Engineer: The binder covers a patch of a putative bacterial enzyme, made up of proline-rich loops, a neighbouring helix and a short stretch of strand. These are the starting sequences.

Target: MNMSANLNPRPVSVSFVEMDEIVQPSDLNINGSIFGGYLMSLMDKAGGISAFKHCGVNVVTVSVDQLVFKNPAPAGTVLSVKASVNRAFHTSMEVGILVTGLKPGESKETKLCSAYITYVAIGADGRPIPVPPSLPETPEQIRRFREAEVRRSARLALAERLAAQQ

Binder, a 64-residue minibinder: NFVQGHINYLRSLGLDEYVPELEALRDRLRAGGDEAEIREELDRAALRFYDAVEKELKRRAAAQ

Predicted structure:
């Protein structure tokens, strides 16, 4: 793989991921709905694959923002986990992930969960390496590109404030 | 080079106004300038030229 040498911007569409899953009884919490940890693992898997498609190298998860569980879903629900890179920074990428579910007997998908996950590209030595910029090609992708800056700035500012109090 | 790709994209949309600024960044990168600093400058410029890109994409979608 020619990873760090190919830093040409990549269209956001290169990073599109959709994974379908069926909720099993073993994936439920005691209330009979999808276990939150299971949803988080699916989102992290889809997000990691999306980041990998963007940068071509192994990635590690470094933060999760705005994780929101919207609706419960029972066994038999067909999940759609969609991910794409909102913005690539120097060595990191923010991926937006949306989980929808189609419950048995229903005709419309329901939003179940969403999050923004930041991944860092790592080289063979485990150190961060540069990634290509993302190239938004639709107004919606441009909106997501701008919003990723807001989330990153807020995350960094909070970390700085907390570190200063130590 | 990550700057040249953006230049090509802007030209494809007829947004040549921003090209000289990016050409300066590209030339610094080719001359051995600090990649991270140039990337950061590009990222700041991108917030501005993506406003123009968004307007152009909407204009083309309204289609003439």
């Amino acid at each position: 793989m020619n990873m760090s040498a190919n830093l040409n911007p990549r269209p956001v569409s290169v990073s599109f991921v959709e994974m379908d899953e069926i909720v099993q009884p073993s994936d439920l919490n005691i209330n009979g709905s999808i276990f939150g940890g299971y949803l988080m693992s699916l989102m992290d898997k889809a997000g990691g694959i999306s980041a990998f498609k963007h940068c071509g190298v192994n990635v590690v998860t470094v933060s999760v923002d705005q994780l929101v569980f919207k609706n419960p879903a029972p066994a038999g629900t067909v999940l759609s986990v969609k991910a794409s890179v909102n913005r690539a920074f120097h060595t990191s990428m923010e991926v937006g992930i949306l989980v929808t579910g189609l419950k048995p007997g229903e005709s419309k998908e329901t939003k179940l969960c969403s999050a923004y996950i930041t991944y860092v590209a790592i080289g063979a030595d485990g150190r961060p390496i540069p990634v290509p910029p993302s190239l938004p090609e639709t107004p919606e992708q441009i909106r997501r590109f701008r919003e990723a800056e807001v989330r990153r700035s807020a995350r960094l500012a909070l970390a700085e404030r907390l570190a200063a109090q130590q | 080079n990550f700057v040249q790709g953006h230049i090509n994209y802007l030209r494809s949309l007829g947004l040549d106004e921003y090209v000289p600024e990016l050409e300066a960044l590209r030339d610094r990168l080719r001359a051995g300038g600090d990649e991270a600093e140039i990337r950061e400058e590009l990222d700041r410029a991108a917030l501005r030229f993506y406003d123009a890109v968004e307007k152009e994409l909407k204009r083309r979608a309204a289609a003439q």

Analyst: The binder meets that patch mainly with its first and third helices. Every structure and binding effect here is computed, not measured.

Engineer: What would you anticipate from changing tyrosine 50 to alanine, in the binder's third helix?

Analyst: A predicted improvement. Tyr50 lies against the target's Pro136, Ile142 and Phe145, whereas alanine touches Arg146, and the binder's His6 leaves Pro9 and Pro133. Losing contacts hardly explains a gain, but a smaller side chain may let the helix sit more comfortably. Ala50 enters the working design.

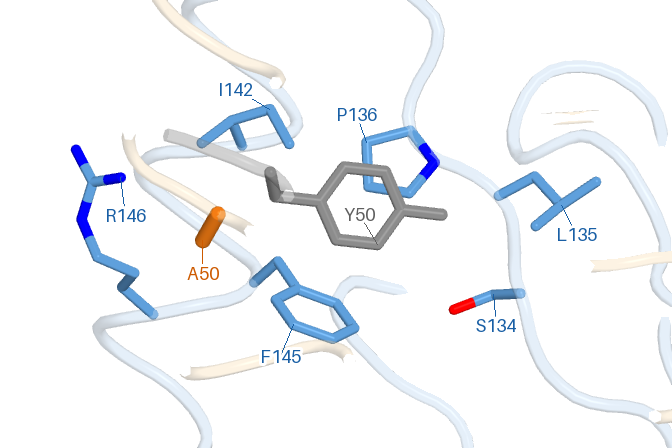
Tyrosine 50 to alanine near the target's Pro136, Ile142, Phe145 and Arg146, with the old side chain gray, the new one orange and target residues blue. Throughout, dashed lines are the polar contacts of just the one model drawn; some don't hold up in repeat predictions, and the text doesn't count them.

Engineer: With phenylalanine 2 to glutamate, in the first helix, is binding stronger or weaker?

Analyst: Much weaker, by prediction. Phe2 rests on the target's Leu7 and Pro133, and the variant has no reliable bound arrangement. A carboxylate is probably a poor partner for those nonpolar side chains. Phe2 stays.

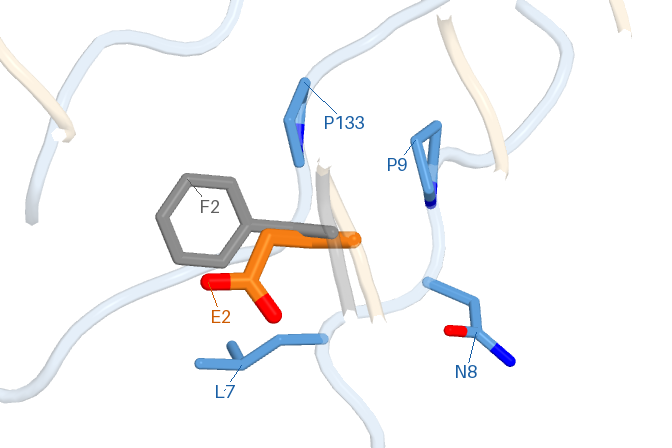
Phenylalanine 2 to glutamate, overlaid on the earlier pose near the target's Leu7 and Pro133.

Engineer: True or false: lysine in place of glutamate 35, in the third helix, changes binding very little.

Analyst: False; predicted binding deteriorates. Glu35 only grazes the target's Leu7 and Pro130, and lysine finds no lasting contact. Such light contacts explain little, though the reversed charge may matter. The working design keeps Glu35.

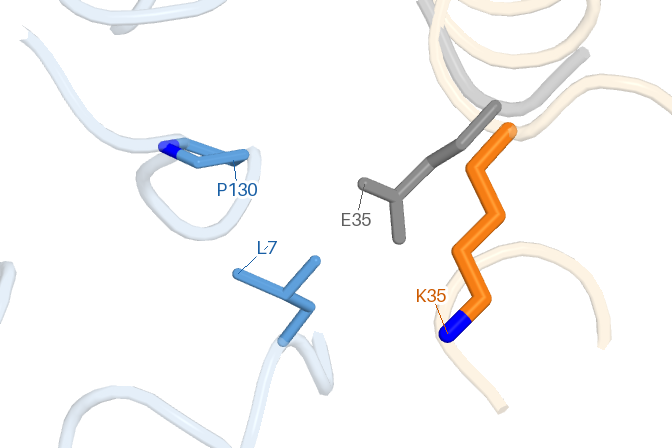
Glutamate 35 to lysine, beside the target's Leu7 and Pro130.

Engineer: How does leucine 47 to glutamine, further along that helix, affect the bound state?

Analyst: The modelled bound state is greatly destabilised. Leu47 lies against the target's Arg146 and Glu149, while the variant cannot be placed with confidence. Those charged residues have nonpolar stems, which leucine presumably covers better than a polar amide does. Leu47 remains.

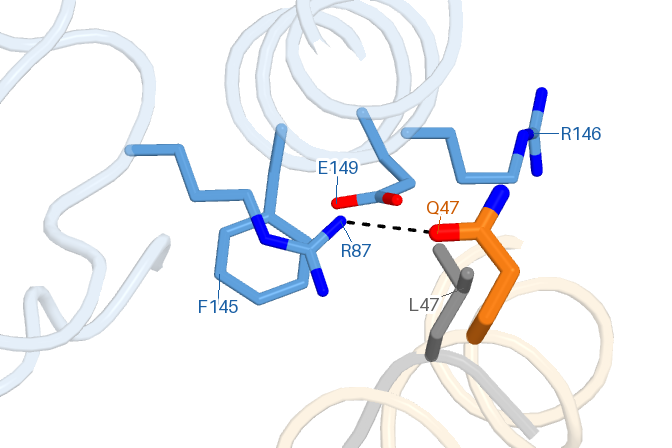
Leucine 47 to glutamine, near the target's Arg87, Phe145, Arg146 and Glu149.

Engineer: Does aspartate 43 to glutamate, also in the third helix, improve, impair or maintain binding?

Analyst: It is expected to impair it severely. Asp43 makes a backbone hydrogen bond to the target's Arg87, and with glutamate no dependable pose emerges. The charge is unchanged, so the extra length may be the trouble, but a backbone contact cannot establish that. Asp43 stays.

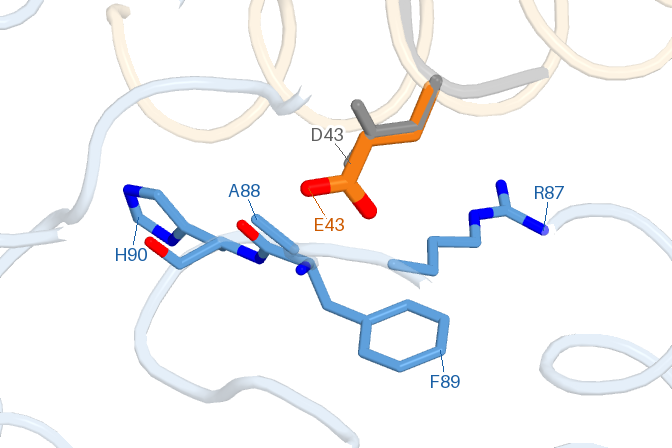
Aspartate 43 to glutamate, overlaid on the earlier pose near the target's Arg87, Ala88, Phe89 and His90.

Engineer: What would you expect from aspartate 51 to serine, in the same helix?

Analyst: An improvement in computed binding. Asp51 forms a salt bridge with the target's Arg146, which serine merely brushes, and the bond from the binder's Asp43 to Arg87 also disappears. These losses do not account for the gain. Perhaps the bridge adds little because the binder's Glu54 also pairs with Arg146. Ser51 is carried forward.

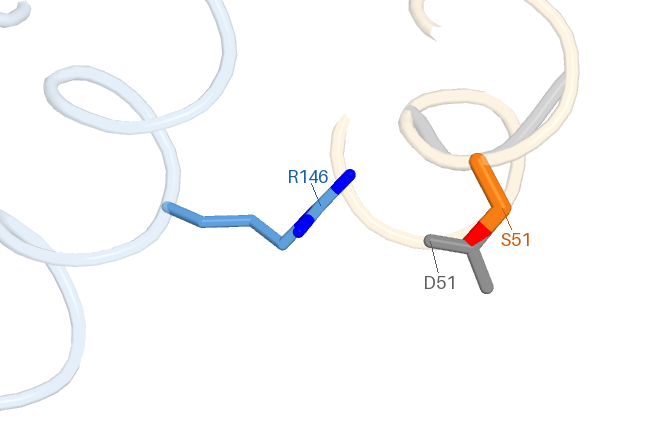
Aspartate 51 to serine, beside the target's Arg146.

Engineer: With Ser51 in place, is the phenylalanine 2 to glutamate variant stronger or weaker?

Analyst: Far weaker in the prediction. The ring's packing against the target's Leu7 and Pro133 again gives way to an uncertain pose. The substitution in the third helix does not appear to compensate, and Phe2 remains.

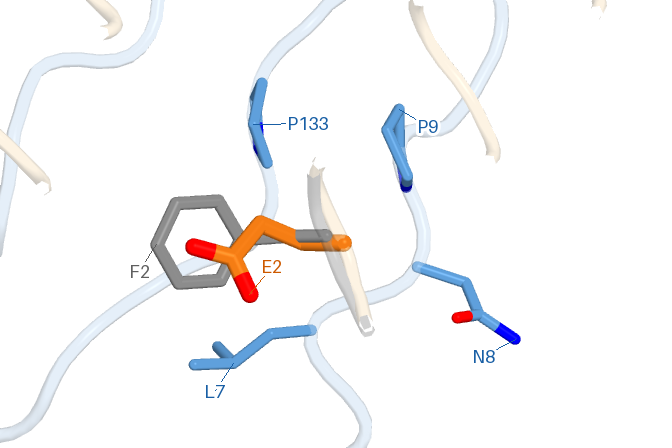
Phenylalanine 2 to glutamate, superimposed on the earlier pose by the target's Leu7, Asn8, Pro9 and Pro133.

Engineer: True or false: histidine 6 to tyrosine, in the first helix, makes little difference.

Analyst: False; predicted binding improves. Both rings touch the target's Leu135, but the larger, less polar tyrosine may cover it better. Elsewhere, the binder's Glu35 settles against Pro130, and its Arg39 gains a hydrogen bond to the backbone of Ala88, so a small shift across the interface could contribute. Tyr6 joins the working design.

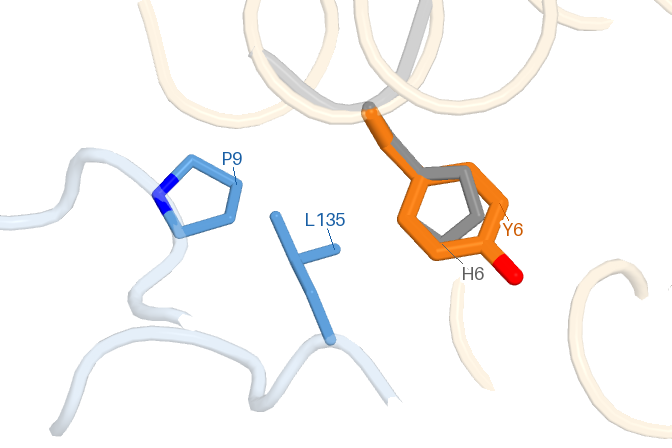
Histidine 6 to tyrosine, near the target's Pro9 and Leu135.

Engineer: Now that Tyr6 is present, how would you characterise the effect of phenylalanine 2 to glutamate?

Analyst: The computed bound state is strongly destabilised. Phe2 still sits on the target's Leu7 and Pro133, and glutamate again leaves the placement unresolved. A new aromatic neighbour seems unable to stand in for Phe2, which is kept.

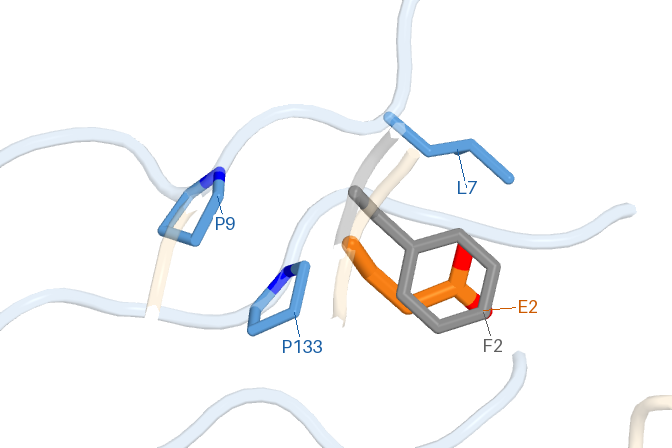
Phenylalanine 2 to glutamate, beside the target's Leu7, Pro9 and Pro133.

Engineer: Would you estimate that tyrosine 6 to arginine improves, impairs or maintains binding?

Analyst: It likely impairs it, and the predicted loss is large. Tyrosine's contact with the target's Leu135 gives way to a complex with no trustworthy arrangement. Compared with histidine or tyrosine, a flexible, charged chain probably suits this nonpolar spot poorly. Tyr6 stays.

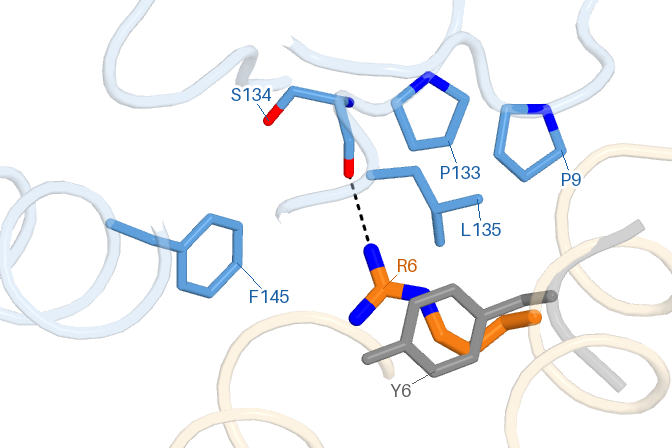
Tyrosine 6 to arginine, near the target's Pro9, Pro133, Leu135 and Phe145.

Engineer: What do you anticipate for leucine 57 to serine, late in the third helix?

Analyst: A steep predicted decline. Leu57 spans the target's Glu137, Thr138 and Pro139, and the serine variant has no convincing pose. Serine is probably too short and polar to cover that loop, and it also favors a helix less. Leu57 is retained.

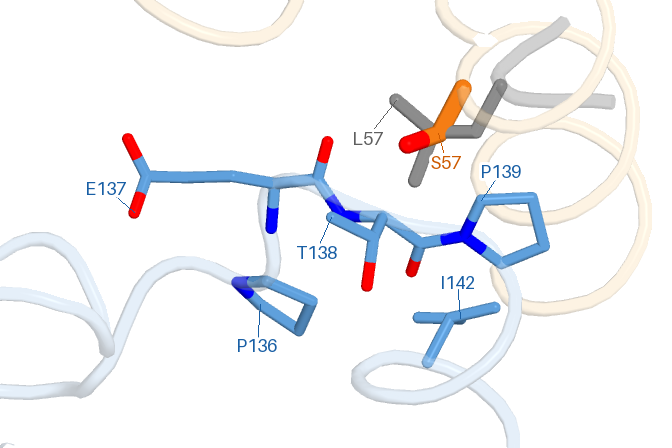
Leucine 57 to serine, overlaid on the earlier pose near the target's Glu137, Thr138 and Pro139.

Engineer: Is binding stronger or weaker with alanine 50 to aspartate?

Analyst: Much weaker, as modelled. In the working design, Ala50 nestles against the target's Ile142 and Arg146. Aspartate trades that for a salt bridge with Arg87, which may not repay the cost of putting a charge near Ile142. Together with the tyrosine result, this suggests a site suited to something small and nonpolar. Ala50 stays.

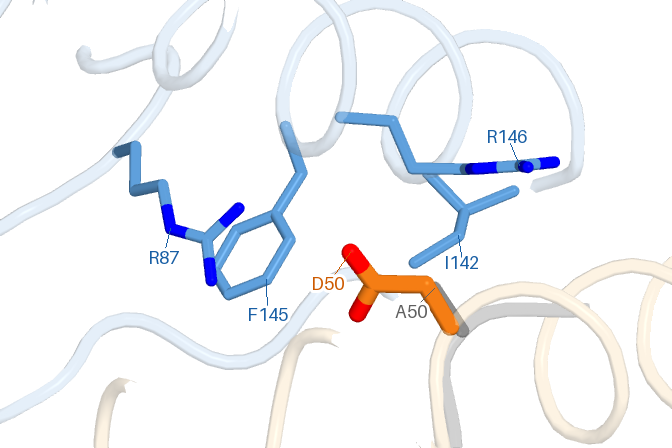
Alanine 50 to aspartate, among the target's Arg87, Ile142, Phe145 and Arg146.

Engineer: True or false: phenylalanine 2 to isoleucine leaves binding much as it is.

Analyst: False; computed binding deteriorates sharply. Isoleucine still touches the target's Leu7 and Pro133, but other binder contacts shift. Asn1 gains a backbone hydrogen bond to Asn8, and Tyr6 reaches Pro9 and Pro133. Meanwhile Tyr9 stops packing against Pro136, and Glu35 loses both Pro130 and a hydrogen bond to His90. A branched side chain may seat the helix differently from a flat ring, so hydrophobicity alone seems insufficient. Phe2 remains.

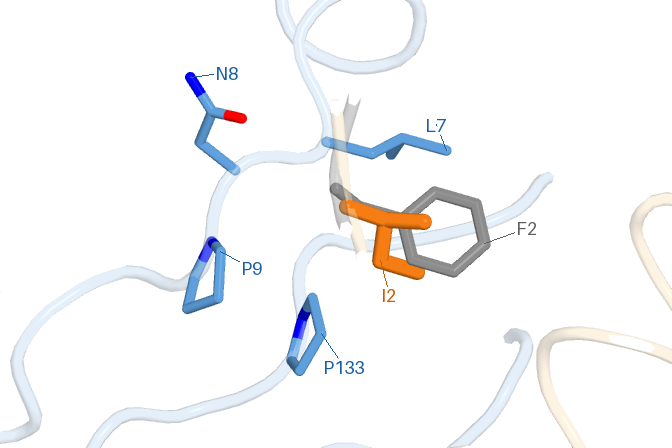
Phenylalanine 2 to isoleucine, near the target's Leu7, Asn8, Pro9 and Pro133.

Engineer: What does lysine 58 to arginine, in the third helix, do to the bound state?

Analyst: It is predicted to be essentially unaltered. Both residues lean on the target's Pro139, and either long, positively charged chain presumably serves. With no clear gain, the working design keeps Lys58.

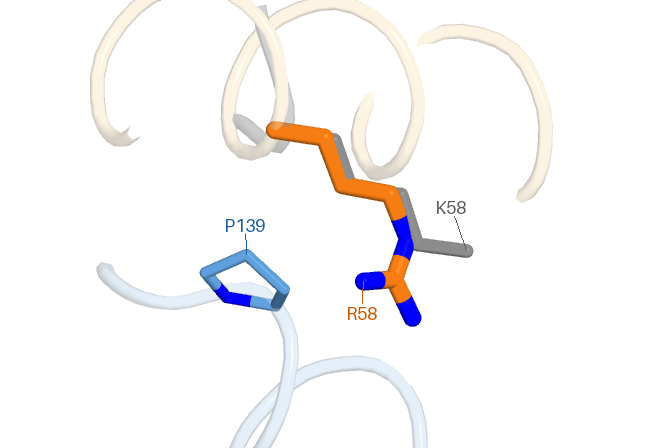
Lysine 58 to arginine, beside the target's Pro139.

Engineer: Does phenylalanine 2 to tryptophan improve, impair or maintain binding?

Analyst: It likely maintains it, with about equal predicted strength. Tryptophan keeps the target's Leu7 but loses Pro133, while the binder's Leu47 picks up Arg146. Set beside glutamate and isoleucine, this suggests that an aromatic ring is what the position needs. The substitution offers no advantage, so Phe2 stays.

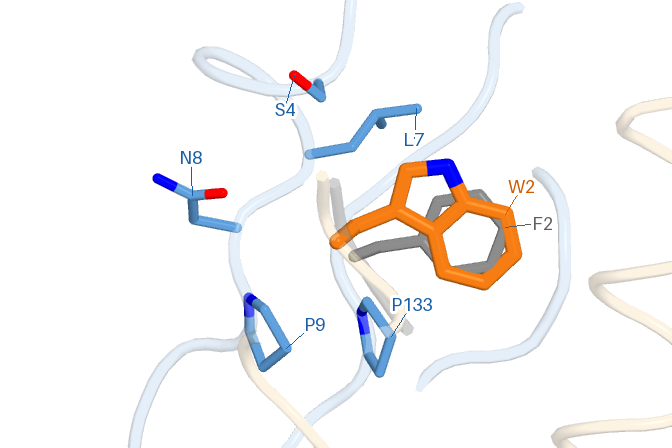
Phenylalanine 2 to tryptophan, near the target's Leu7, Pro9 and Pro133.

Engineer: What would you expect from arginine 39 to lysine, in the third helix?

Analyst: A large decline in predicted binding. Arg39 hydrogen-bonds to the target's backbone at Ala88, Phe89 and Val131, and lies against His90 and Pro133. The lysine variant has no well-defined pose. It keeps the charge, but its amine probably cannot span those backbone groups as arginine's broad, flat guanidinium does. Arg39 is kept.

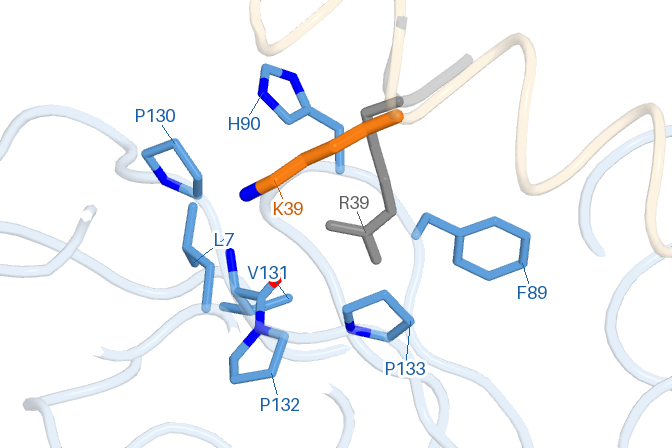
Arginine 39 to lysine, overlaid on the earlier pose near the target's Phe89, His90, Val131 and Pro133.

Engineer: Which design comes out best overall?

Analyst: The one combining tyrosine 50 to alanine, aspartate 51 to serine and histidine 6 to tyrosine. It is predicted to bind far better than the start, with a confidently modelled interface.

Its sequence is: NFVQGYINYLRSLGLDEYVPELEALRDRLRAGGDEAEIREELDRAALRFASAVEKELKRRAAAQ

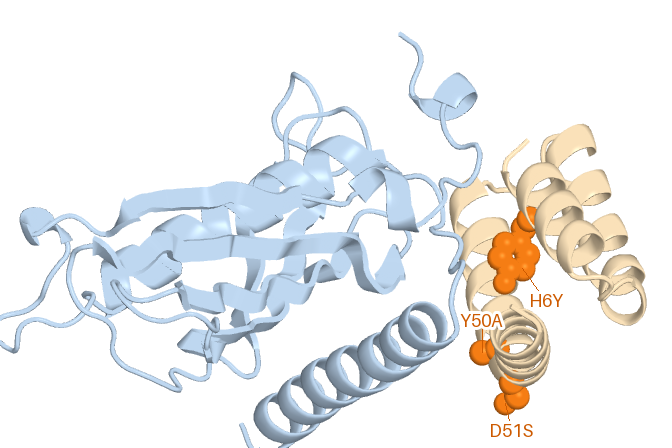
The final complex, with the target pale blue, the binder pale orange and the side chains that differ from the start as orange spheres.

Engineer: So what does this target want from a binder?

Analyst: On the binder's first helix, the predictions favor aromatic rings: phenylalanine or tryptophan at position 2 against the target's Leu7, and tyrosine at 6 against Leu135. On the third, they favor arginine at 39 to engage the target's backbone, leucines at 47 and 57, and a small nonpolar residue at 50. They also prefer glutamate to lysine at 35, aspartate to glutamate at 43, and serine to aspartate at 51, while 58 accepts lysine or arginine. The binder's Tyr9, Val53 and Glu54 contact the target too, but their preferences are untested.

The predictions argue against charge at 2, 6 or 50, isoleucine at 2, a bulky ring at 50, and polar replacements for those leucines. They also warn against assuming that a salt bridge helps, or that a substitution is safe because it preserves charge.